Substitutions in an antibody Fv directed at a Burkholderiales ferredoxin

This site on a Burkholderiales ferredoxin posed a mixed chemical problem: exposed aromatic and aliphatic side chains lay among hydroxyls, backbone polar groups and charges of both signs, and one binding surface had to accommodate them all.

Target sequence: MYVILTSKPGQFRTEPVEGLRPLESFDYLFFGRCKARFVIAELEAECKVPVIDETPPEVVNHVPTKFLEKFETVALAREALRQLVREGDADVALVRT

Starting Fv: VH: EVKLHQSGAELVNPGASVKISCKAPGYSLSINFIEWVKQRPGHGLEWIGEIFPQYGYTNYNEKFKDKATFTADTSSNTAYMQLSSLTSDDSAVYYCAKKDFGYWGQGTTVTVSS VL: DIELTQSPSSMYASLGERVTITCKASQDIKNWLNWFQQKPGKSPKTLIYHATKLLDGVPSRFSGSGSGQDYSLIISSLEFEDMGIYYCLQDDTLPYTFGGGTKLELK

The predicted pose of the binder on its target:
């Protein structure tokens, strides 16, 4: 099973955790502003993702992976991300990193 | 085109609470901010705040931080707004929206009896 | 909080007229301005995002312009279905804020 880990610069980020193996990463760019960073990861074992609130005071929230949306394949996870890109708008992009 | 579906109208007594739901059939809410908006008759639109359902991360307008509480249930693909300690000033239409895609709910009318 | 001032608060216009509605921000919002249309009893409908970009399915008679603090919504040739209330919203800085609205009525 696969999950999508999300970070939004200036708001929150996720950090590496044992039990999730990162596979693919993407920057979501919206008119030169990076609105999000996404990581498709394999769920190897149920765990808790550290989600850091980037605003002061910086609080860490431990989000159980059982509450994350699951994808049966990497291709399905990619398709969910691809739906963020607006057709015909060159200034909105999902860029593999 | 995916639309957001909100729970039905509420007629409630002062001091009570209500919980409004917002669901997107066939569309995942988990990796998008869901915006909550208030509209009183003749008063235009006010941004209440937003939730990122994947992590339950919230941003509240300071005006509403003691009035509104956002939650989400990703397994049912539903976002919620609870309004507490209702007064006549809370009588309004409430919308959920995914603003980056232009998706709006149909609105939920809350009427607080005087 | 960023204040958005819409002008006019209401107006009458004839079919086929060019209509301009303005939105002035209390500070630079870097083109993070959105325009919405609301008809009586209906939800808002997004017309324009990022100051100038039409949402898919919005008629080409609608356009947006401006930068910095000063933005405009333009209807090149008014149609009967364009009657309603128009709102701007800034999404540059939390908390997000709406303009007071502009009511557009048929003359």
């Amino acid at each position: 099973m696969y999950v999508i880990l999300t970070s939004k610069p200036g708001q929150f980020r996720t950090e590496p955790v044992e039990g999730l193996r990162p596979l693919e990463s993407f920057d979501y760019l919206f008119f030169g502003r990076c609105k999000a960073r996404f990581v498709i990861a394999e769920l190897e074992a149920e765990c808790k993702v550290p989600v850091i609130d980037e605003t002061p005071p910086e609080v860490v929230n431990h989000v159980p992976t059982k509450f994350l949306e699951k994808f049966e394949t990497v291709a399905l996870a990619r398709e969910a991300l691809r739906q963020l890109v607006r057709e015909g708008d060159a200034d909105v992009a999902l860029v593999r990193t | 085109e995916v639309k957001l579906h909100q729970s039905g109208a509420e007629l409630v007594n002062p001091g009570a609470s209500v919980k409004i739901s917002c669901k997107a059939p066939g569309y995942s809410l988990s990796i998008n901010f869901i915006e909550w908006v208030k509209q009183r008759p003749g008063h235009g639109l006010e941004w209440i705040g937003e939730i990122f359902p994947q992590y339950g991360y919230t941003n509240y307008n300071e005006k509403f931080k003691d009035k509104a509480t956002f939650t989400a249930d990703t397994s049912s693909n539903t976002a919620y707004m609870q309004l507490s300690s209702l007064t006549s000033d809370d009588s309004a239409v409430y919308y959920c929206a995914k603003k980056d895609f232009g998706y709006w709910g149909q609105g939920t009318t809350v009427t607080v009896s005087s | 909080d960023i204040e958005l001032t819409q002008s006019p608060s209401s107006m009458y216009a004839s079919l086929g007229e060019r209509v301009t509605i303005t939105c002035k921000a209390s500070q630079d919002i870097k083109n993070w301005l959105n325009w919405f249309q609301q008809k009586p009893g209906k939800s808002p409908k997004t017309l324009i995002y990022h100051a100038t970009k039409l949402l898919d399915g919005v008629p080409s008679r609608f356009s947006g312009s401006g930068s910095g603090q000063d933005y405009s919504l333009i209807i090149s040739s008014l149609e009967f279905e364009d009657m309603g209330i128009y709102y701007c919203l800034q999404d540059d800085t939390l908390p997000y804020t709406f303009g007071g609205g502009t009511k557009l009525e048929l003359k």

All structures and effects on binding were computed predictions rather than measurements. Numbering is sequential along each chain; binder residues carry a VH or VL prefix, and unprefixed residues belong to the target. Initially, VH CDR2 covered the strands around T6 and F12, while VL met F30, F31 and R33. Each variant was built on and compared with the incumbent, the best design up to that point.

1. With S to T at VH position 30 and I to L at VH 31, binding was predicted to improve, and both were retained. In CDR1, VH L31 packed against F38 and L84, which isoleucine had only grazed. A better hydrophobic fit may have outweighed the lost hydrogen bonds from VH S28 and VH S30 to E69, although neither substitution was isolated.

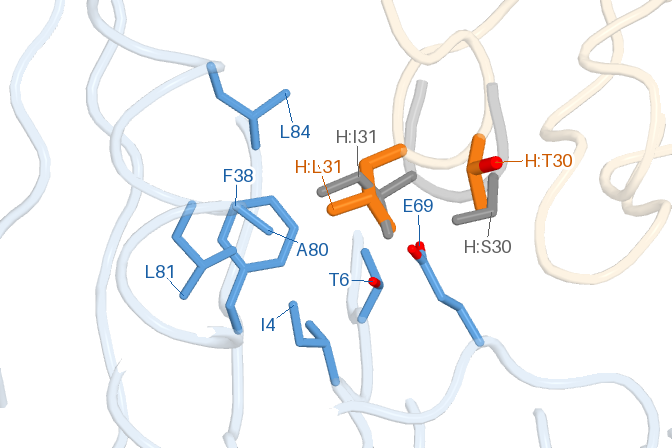
VH I31L and VH S30T near F38, E69 and L84, with old side chains gray, new ones orange and target residues blue. These views use one predicted model apiece and draw its polar contacts as dashes; the discussion ignores those that don't recur across predictions.

2. Y to F at VH position 55, L to F at VL 55 and D to S at VL 91 were predicted to disfavor complex formation, so the incumbent stood. VH F55 kept most of the tyrosine's packing but lacked the hydroxyl that bonded to the T6 backbone, a plausible cost. The two VL positions gave up only marginal contacts.

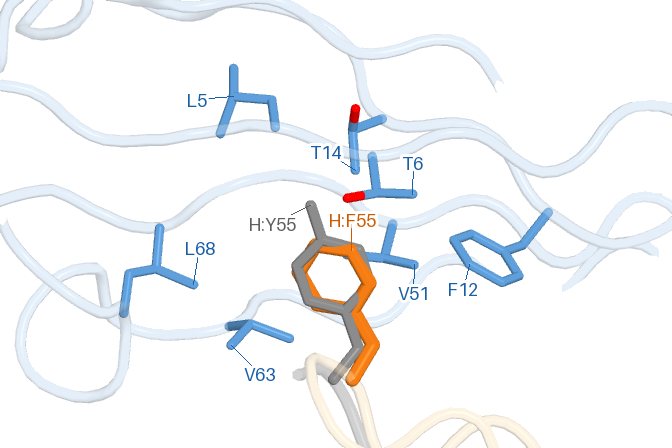
VH Y55F beside T6, F12, T14, V51 and V63.

3. Y to L at VH position 27 and Y to H at both VH 55 and VH 57 made predicted binding far worse and were discarded. The smaller histidines lost hydrogen bonds to T6, Q11 and D53 and covered less of the strands, probably explaining the decline. VH 27 exchanged contact with E87 for Q83.

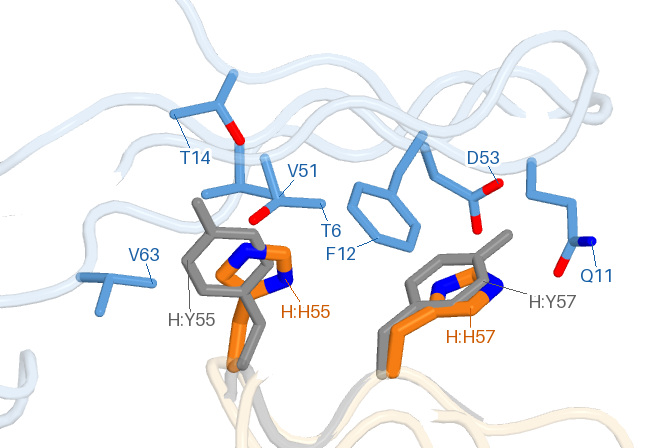
VH Y55H and VH Y57H with T6, Q11, F12 and D53.

4. With L to I at VH position 31, K to G at VH 99 and T to E at VL 93, modelled binding deteriorated, and none was kept. VH I31 touched more hydrophobic residues, while VL E93 made no stable contact. In CDR3, glycine removed hydrogen bonds to Y28 and L84, and neighboring VH D100 lost its salt bridge to K35, which may have contributed.

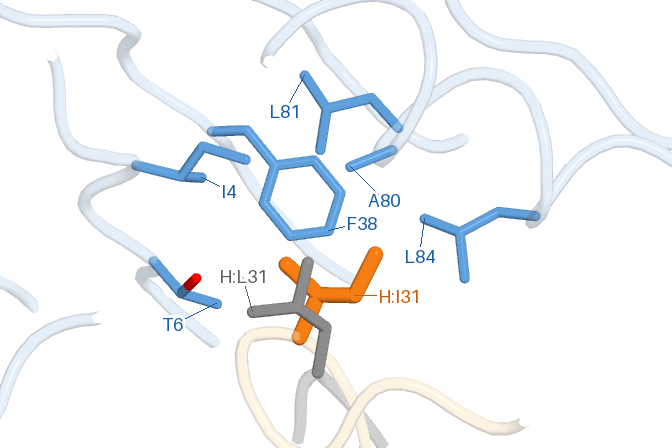
VH L31I among I4, F38, L81 and L84.

5. F to Y at VH position 52, L to N at VL 55 and D to W at VL 92 were predicted to disfavor the complex strongly and were rejected. VH Y52 and VL N55 gained hydrogen bonds to T6 and R86, respectively, but VL W92 replaced a salt bridge to R33 with packing. Losing that charge pair, or crowding at VH 52, could have been responsible.

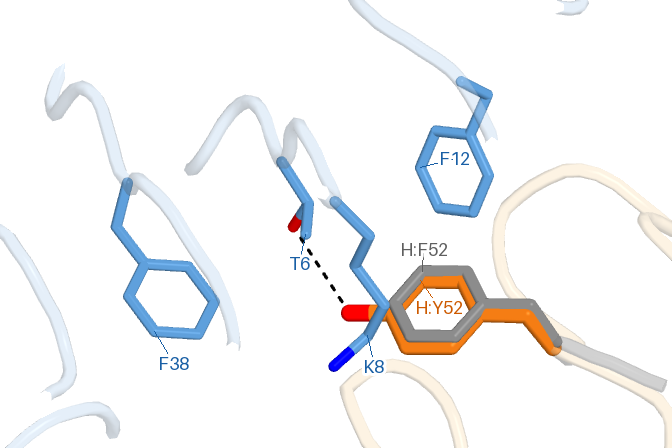
VH F52Y beside T6, K8 and F12.

6. Y to M at VH position 27, Y to L at VH 55 and Y to F at VH 103 were expected to make the Fv bind worse and were dropped. VH M27 still touched E87, but VH L55 reached only F12 and V51, and VH F103 lost hydrogen bonds to E87 and D89. Either of the latter two changes could have left polar target groups unsatisfied.

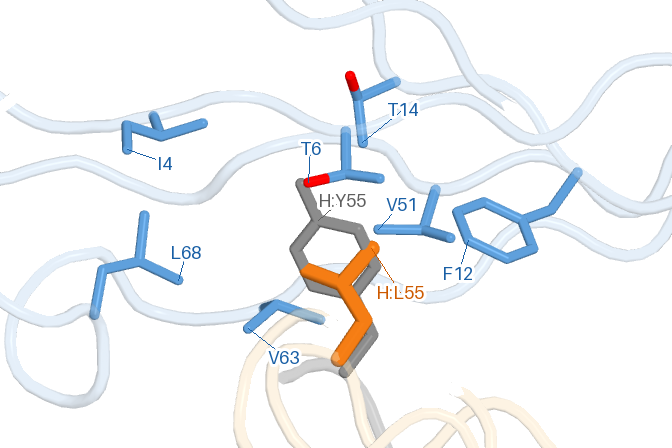
VH Y55L with T6, F12, T14, V51 and V63.

7. With F to M at VH position 33, W to F at VL 32 and L to M at VL 55, predicted binding improved, giving a new incumbent. VH M33 kept only the contact with K8, VL F32 still met F30 and R33, and VL M55 brushed R86. The smaller VL ring may have allowed the new packing of VL H50 against F30, but the contacts offered no clear explanation.

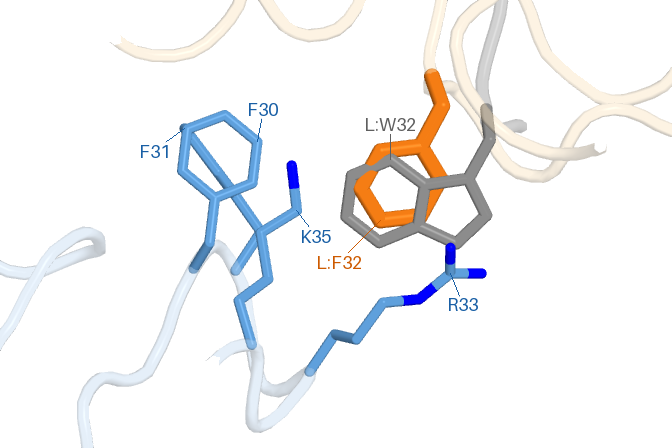
VL W32F beside F30, F31, R33 and K35.

8. M to F at VH position 33, K to G at VH 99 and K to R at VL 53 left predicted complex formation essentially unaffected and were not adopted. VH F33 regained Q11, and the VH G99 backbone bonded to R86. VL R53 paired with D89 as well as D91. These additions brought no net benefit, possibly because the substitutions offset one another.

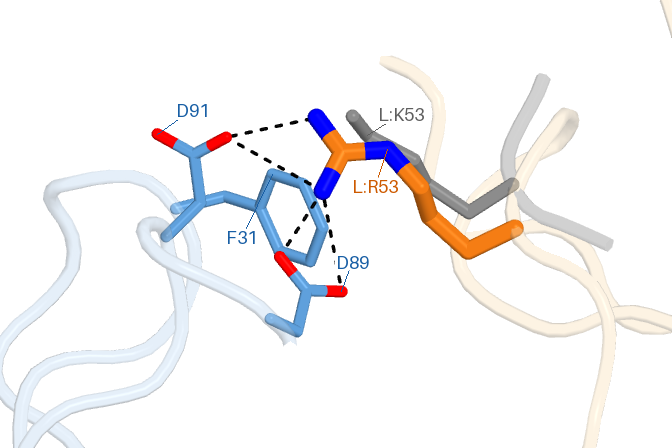
VL K53R with target F31, D89 and D91.

9. Y to H at VL position 49, M to Q at VL 55 and D to W at VL 56 were predicted to make the Fv bind much as before, so the incumbent remained. The pose shifted, and framework residue VL H49 kept F30 and F31 while losing R86 and D89. The other two positions made little contact. Preserved ring packing may have sufficed.

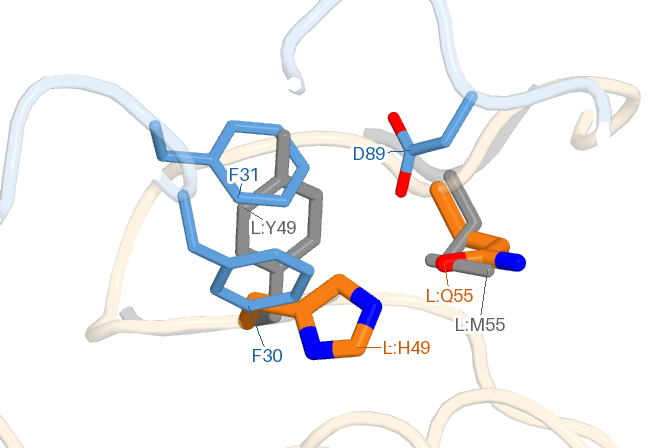
VL Y49H and VL M55Q near F30, F31 and D89, with the old binder superimposed on the new pose.

10. With L to F at VH position 31, Y to W at VH 57 and Y to F at VL 49, computed binding stayed about the same, and none was retained. In a shifted pose, VH F31 met the same hydrophobic residues and VL F49 kept F30 and F31. VH W57 lost the Q11 backbone bond but covered Q11 and F12 and bonded to D53, suggesting that another large, hydrogen-bonding aromatic could serve.

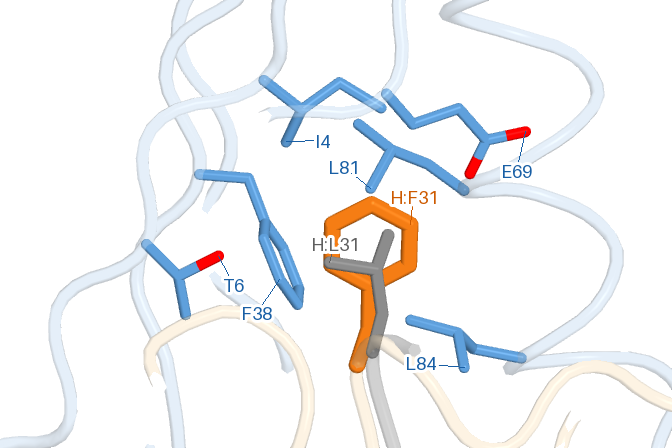
VH L31F among I4, F38 and L84.

11. Y to L at VH position 57 and D to G at VH 100 strongly disfavored the modelled complex and were discarded. VH L57 touched only F12, relinquishing Q11 and D53, while VH G100 could not pair with K35. Polar interactions thus disappeared from two loops at once, and their costs could not be separated.

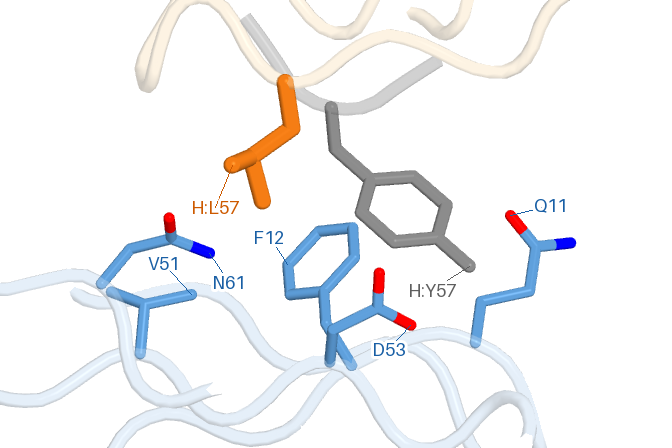
VH Y57L beside Q11, F12 and D53.

12. L to I at VH position 31 and F to I at VH 52 were predicted to make the Fv bind far worse and were rejected. VH I31 added contact with L81, but VH I52 no longer reached T6, and VH Q54 lost its hydrogen bond to that threonine. The flat ring may have supported CDR2 better than a branched chain, although VH I31 also occurred in variant 4 and could have contributed.

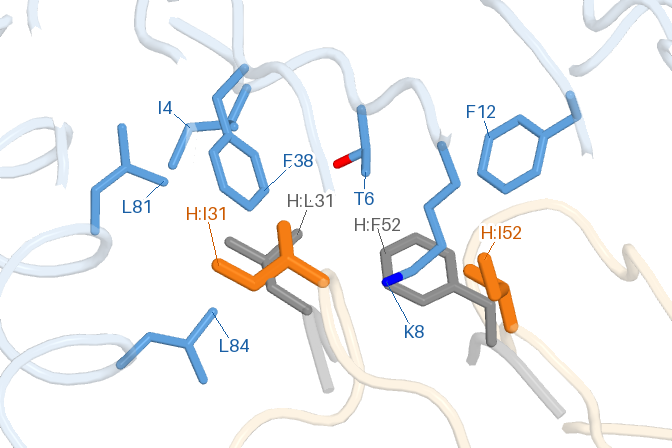
VH L31I and VH F52I with T6, K8, F12, F38 and L84.

13. With Y to S at VH position 55, Y to N at VH 57 and L to W at VL 54, predicted binding deteriorated sharply, and the incumbent stood. VL 54 remained out of contact. The short VH side chains lost the tyrosines' bonds to the T6 and Q11 backbones and most of their packing, suggesting that polarity without reach was insufficient.

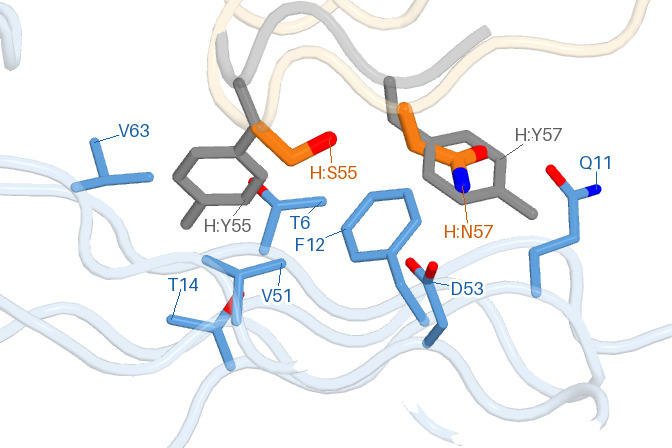
VH Y55S and VH Y57N with T6, Q11, F12 and V51.

14. F to N at VH position 52 and Y to F at VH 55 were predicted to disfavor association strongly and were dropped. VH N52 lost T6 and K8, while VH F55 packed extensively but again lacked the T6 backbone bond. The decline exceeded that of variant 2, consistent with an added cost from removing the VH 52 ring.

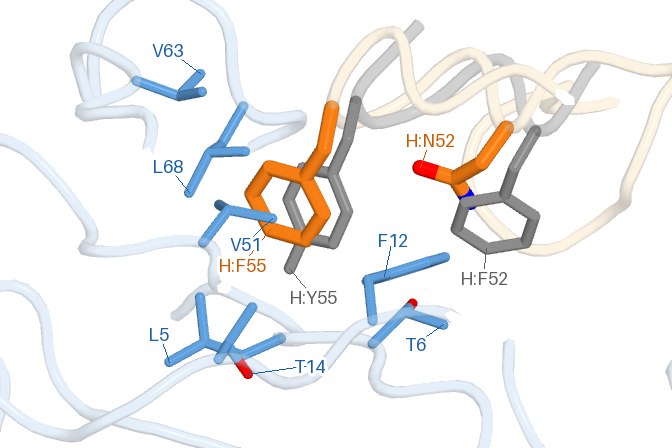
VH F52N and VH Y55F near T6, F12, T14 and V63.

15. N to Y at VH position 32, F to W at VH 52 and Y to L at VH 57 made computed binding far worse and were not kept. VH Y32 gained a bond to the Q83 backbone and packed against L84. This apparently could not compensate for VH W52 losing K8 and VH L57 losing Q11 and D53.

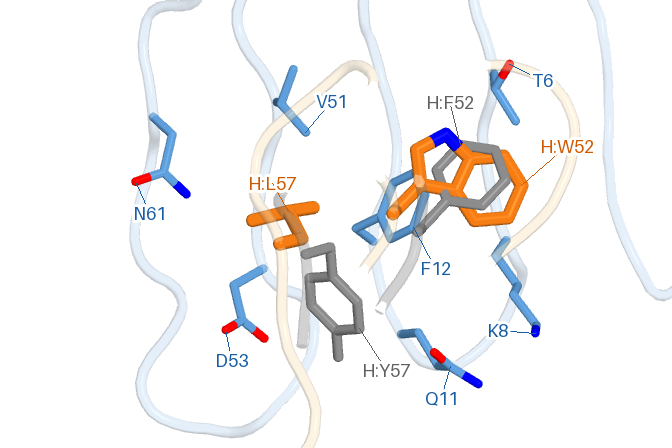
VH F52W and VH Y57L with T6, K8, Q11, F12 and D53.

16. With Y to F at VH position 27, T to D at VL 52 and K to R at VL 53, predicted binding improved, and all three were retained. VH F27 lost a bond to the Q83 backbone, and VL D52 made no stable contact. The broad guanidinium of VL R53 bridged D89 and D91, where lysine had reached only D91. This plausibly helped, but the same substitution had accompanied no gain in variant 8.

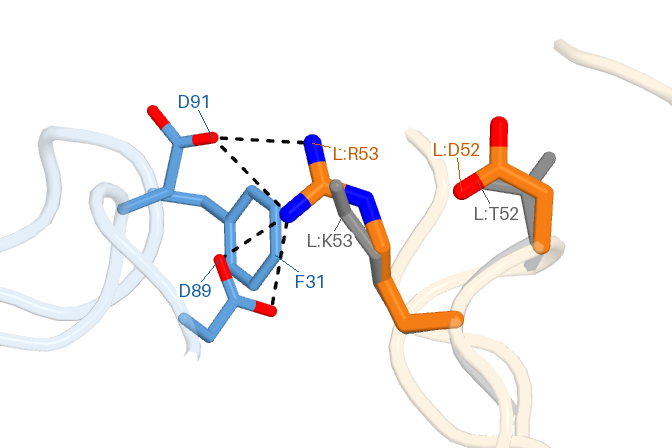
VL K53R and VL T52D near target F31, D89 and D91.

17. Y to V at VH position 57 and F to R at VL 32 were predicted to disfavor complex formation and were rejected. VH V57 kept only F12. VL R32 gave up packing against F30 and R33 and placed a positive charge near R33 and K35, probably adding repulsion.

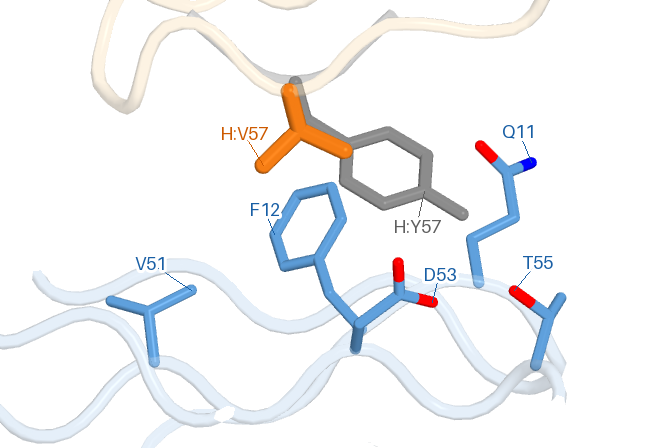
VH Y57V beside Q11, F12 and D53.

Variant 16 was the best design overall and was predicted to bind far better than the starting Fv. It combined the substitutions of variants 1, 7 and 16.

Final Fv: VH: EVKLHQSGAELVNPGASVKISCKAPGFSLTLNMIEWVKQRPGHGLEWIGEIFPQYGYTNYNEKFKDKATFTADTSSNTAYMQLSSLTSDDSAVYYCAKKDFGYWGQGTTVTVSS VL: DIELTQSPSSMYASLGERVTITCKASQDIKNFLNWFQQKPGKSPKTLIYHADRLMDGVPSRFSGSGSGQDYSLIISSLEFEDMGIYYCLQDDTLPYTFGGGTKLELK

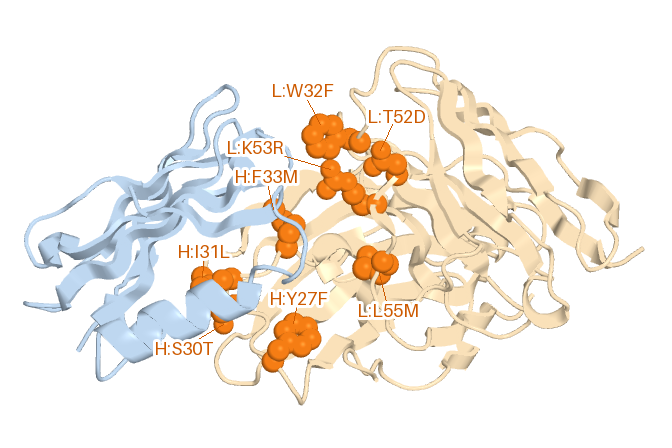
The whole final complex, with the target pale blue, the binder pale orange and side chains that differ from the start as orange spheres.

The predictions favored an aromatic VH CDR2 over the strands around F12: phenylalanine at VH 52, tyrosine at VH 55 to pack and bond to the T6 backbone, and tyrosine, or perhaps tryptophan, at VH 57 to reach Q11 and D53. Every variant that changed VH 52 or VH 55, or shrank VH 57, fared worse, although each carried several substitutions. Leucine at VH 31 suited the hydrophobic patch near I4 and L84, and phenylalanine appeared tolerable.

Around F30 and F31, the predictions favored rings at VL 32 and VL 49, with more latitude in their identity, flanked by complementary charges: aspartate at VH 100 for K35, aspartate at VL 92 for R33, and a basic residue, arginine in the best design, at VL 53 for D89 and D91. They argued against small or aliphatic replacements for the VH CDR2 aromatics, removal of those salt bridges, and added positive charge facing R33 and K35.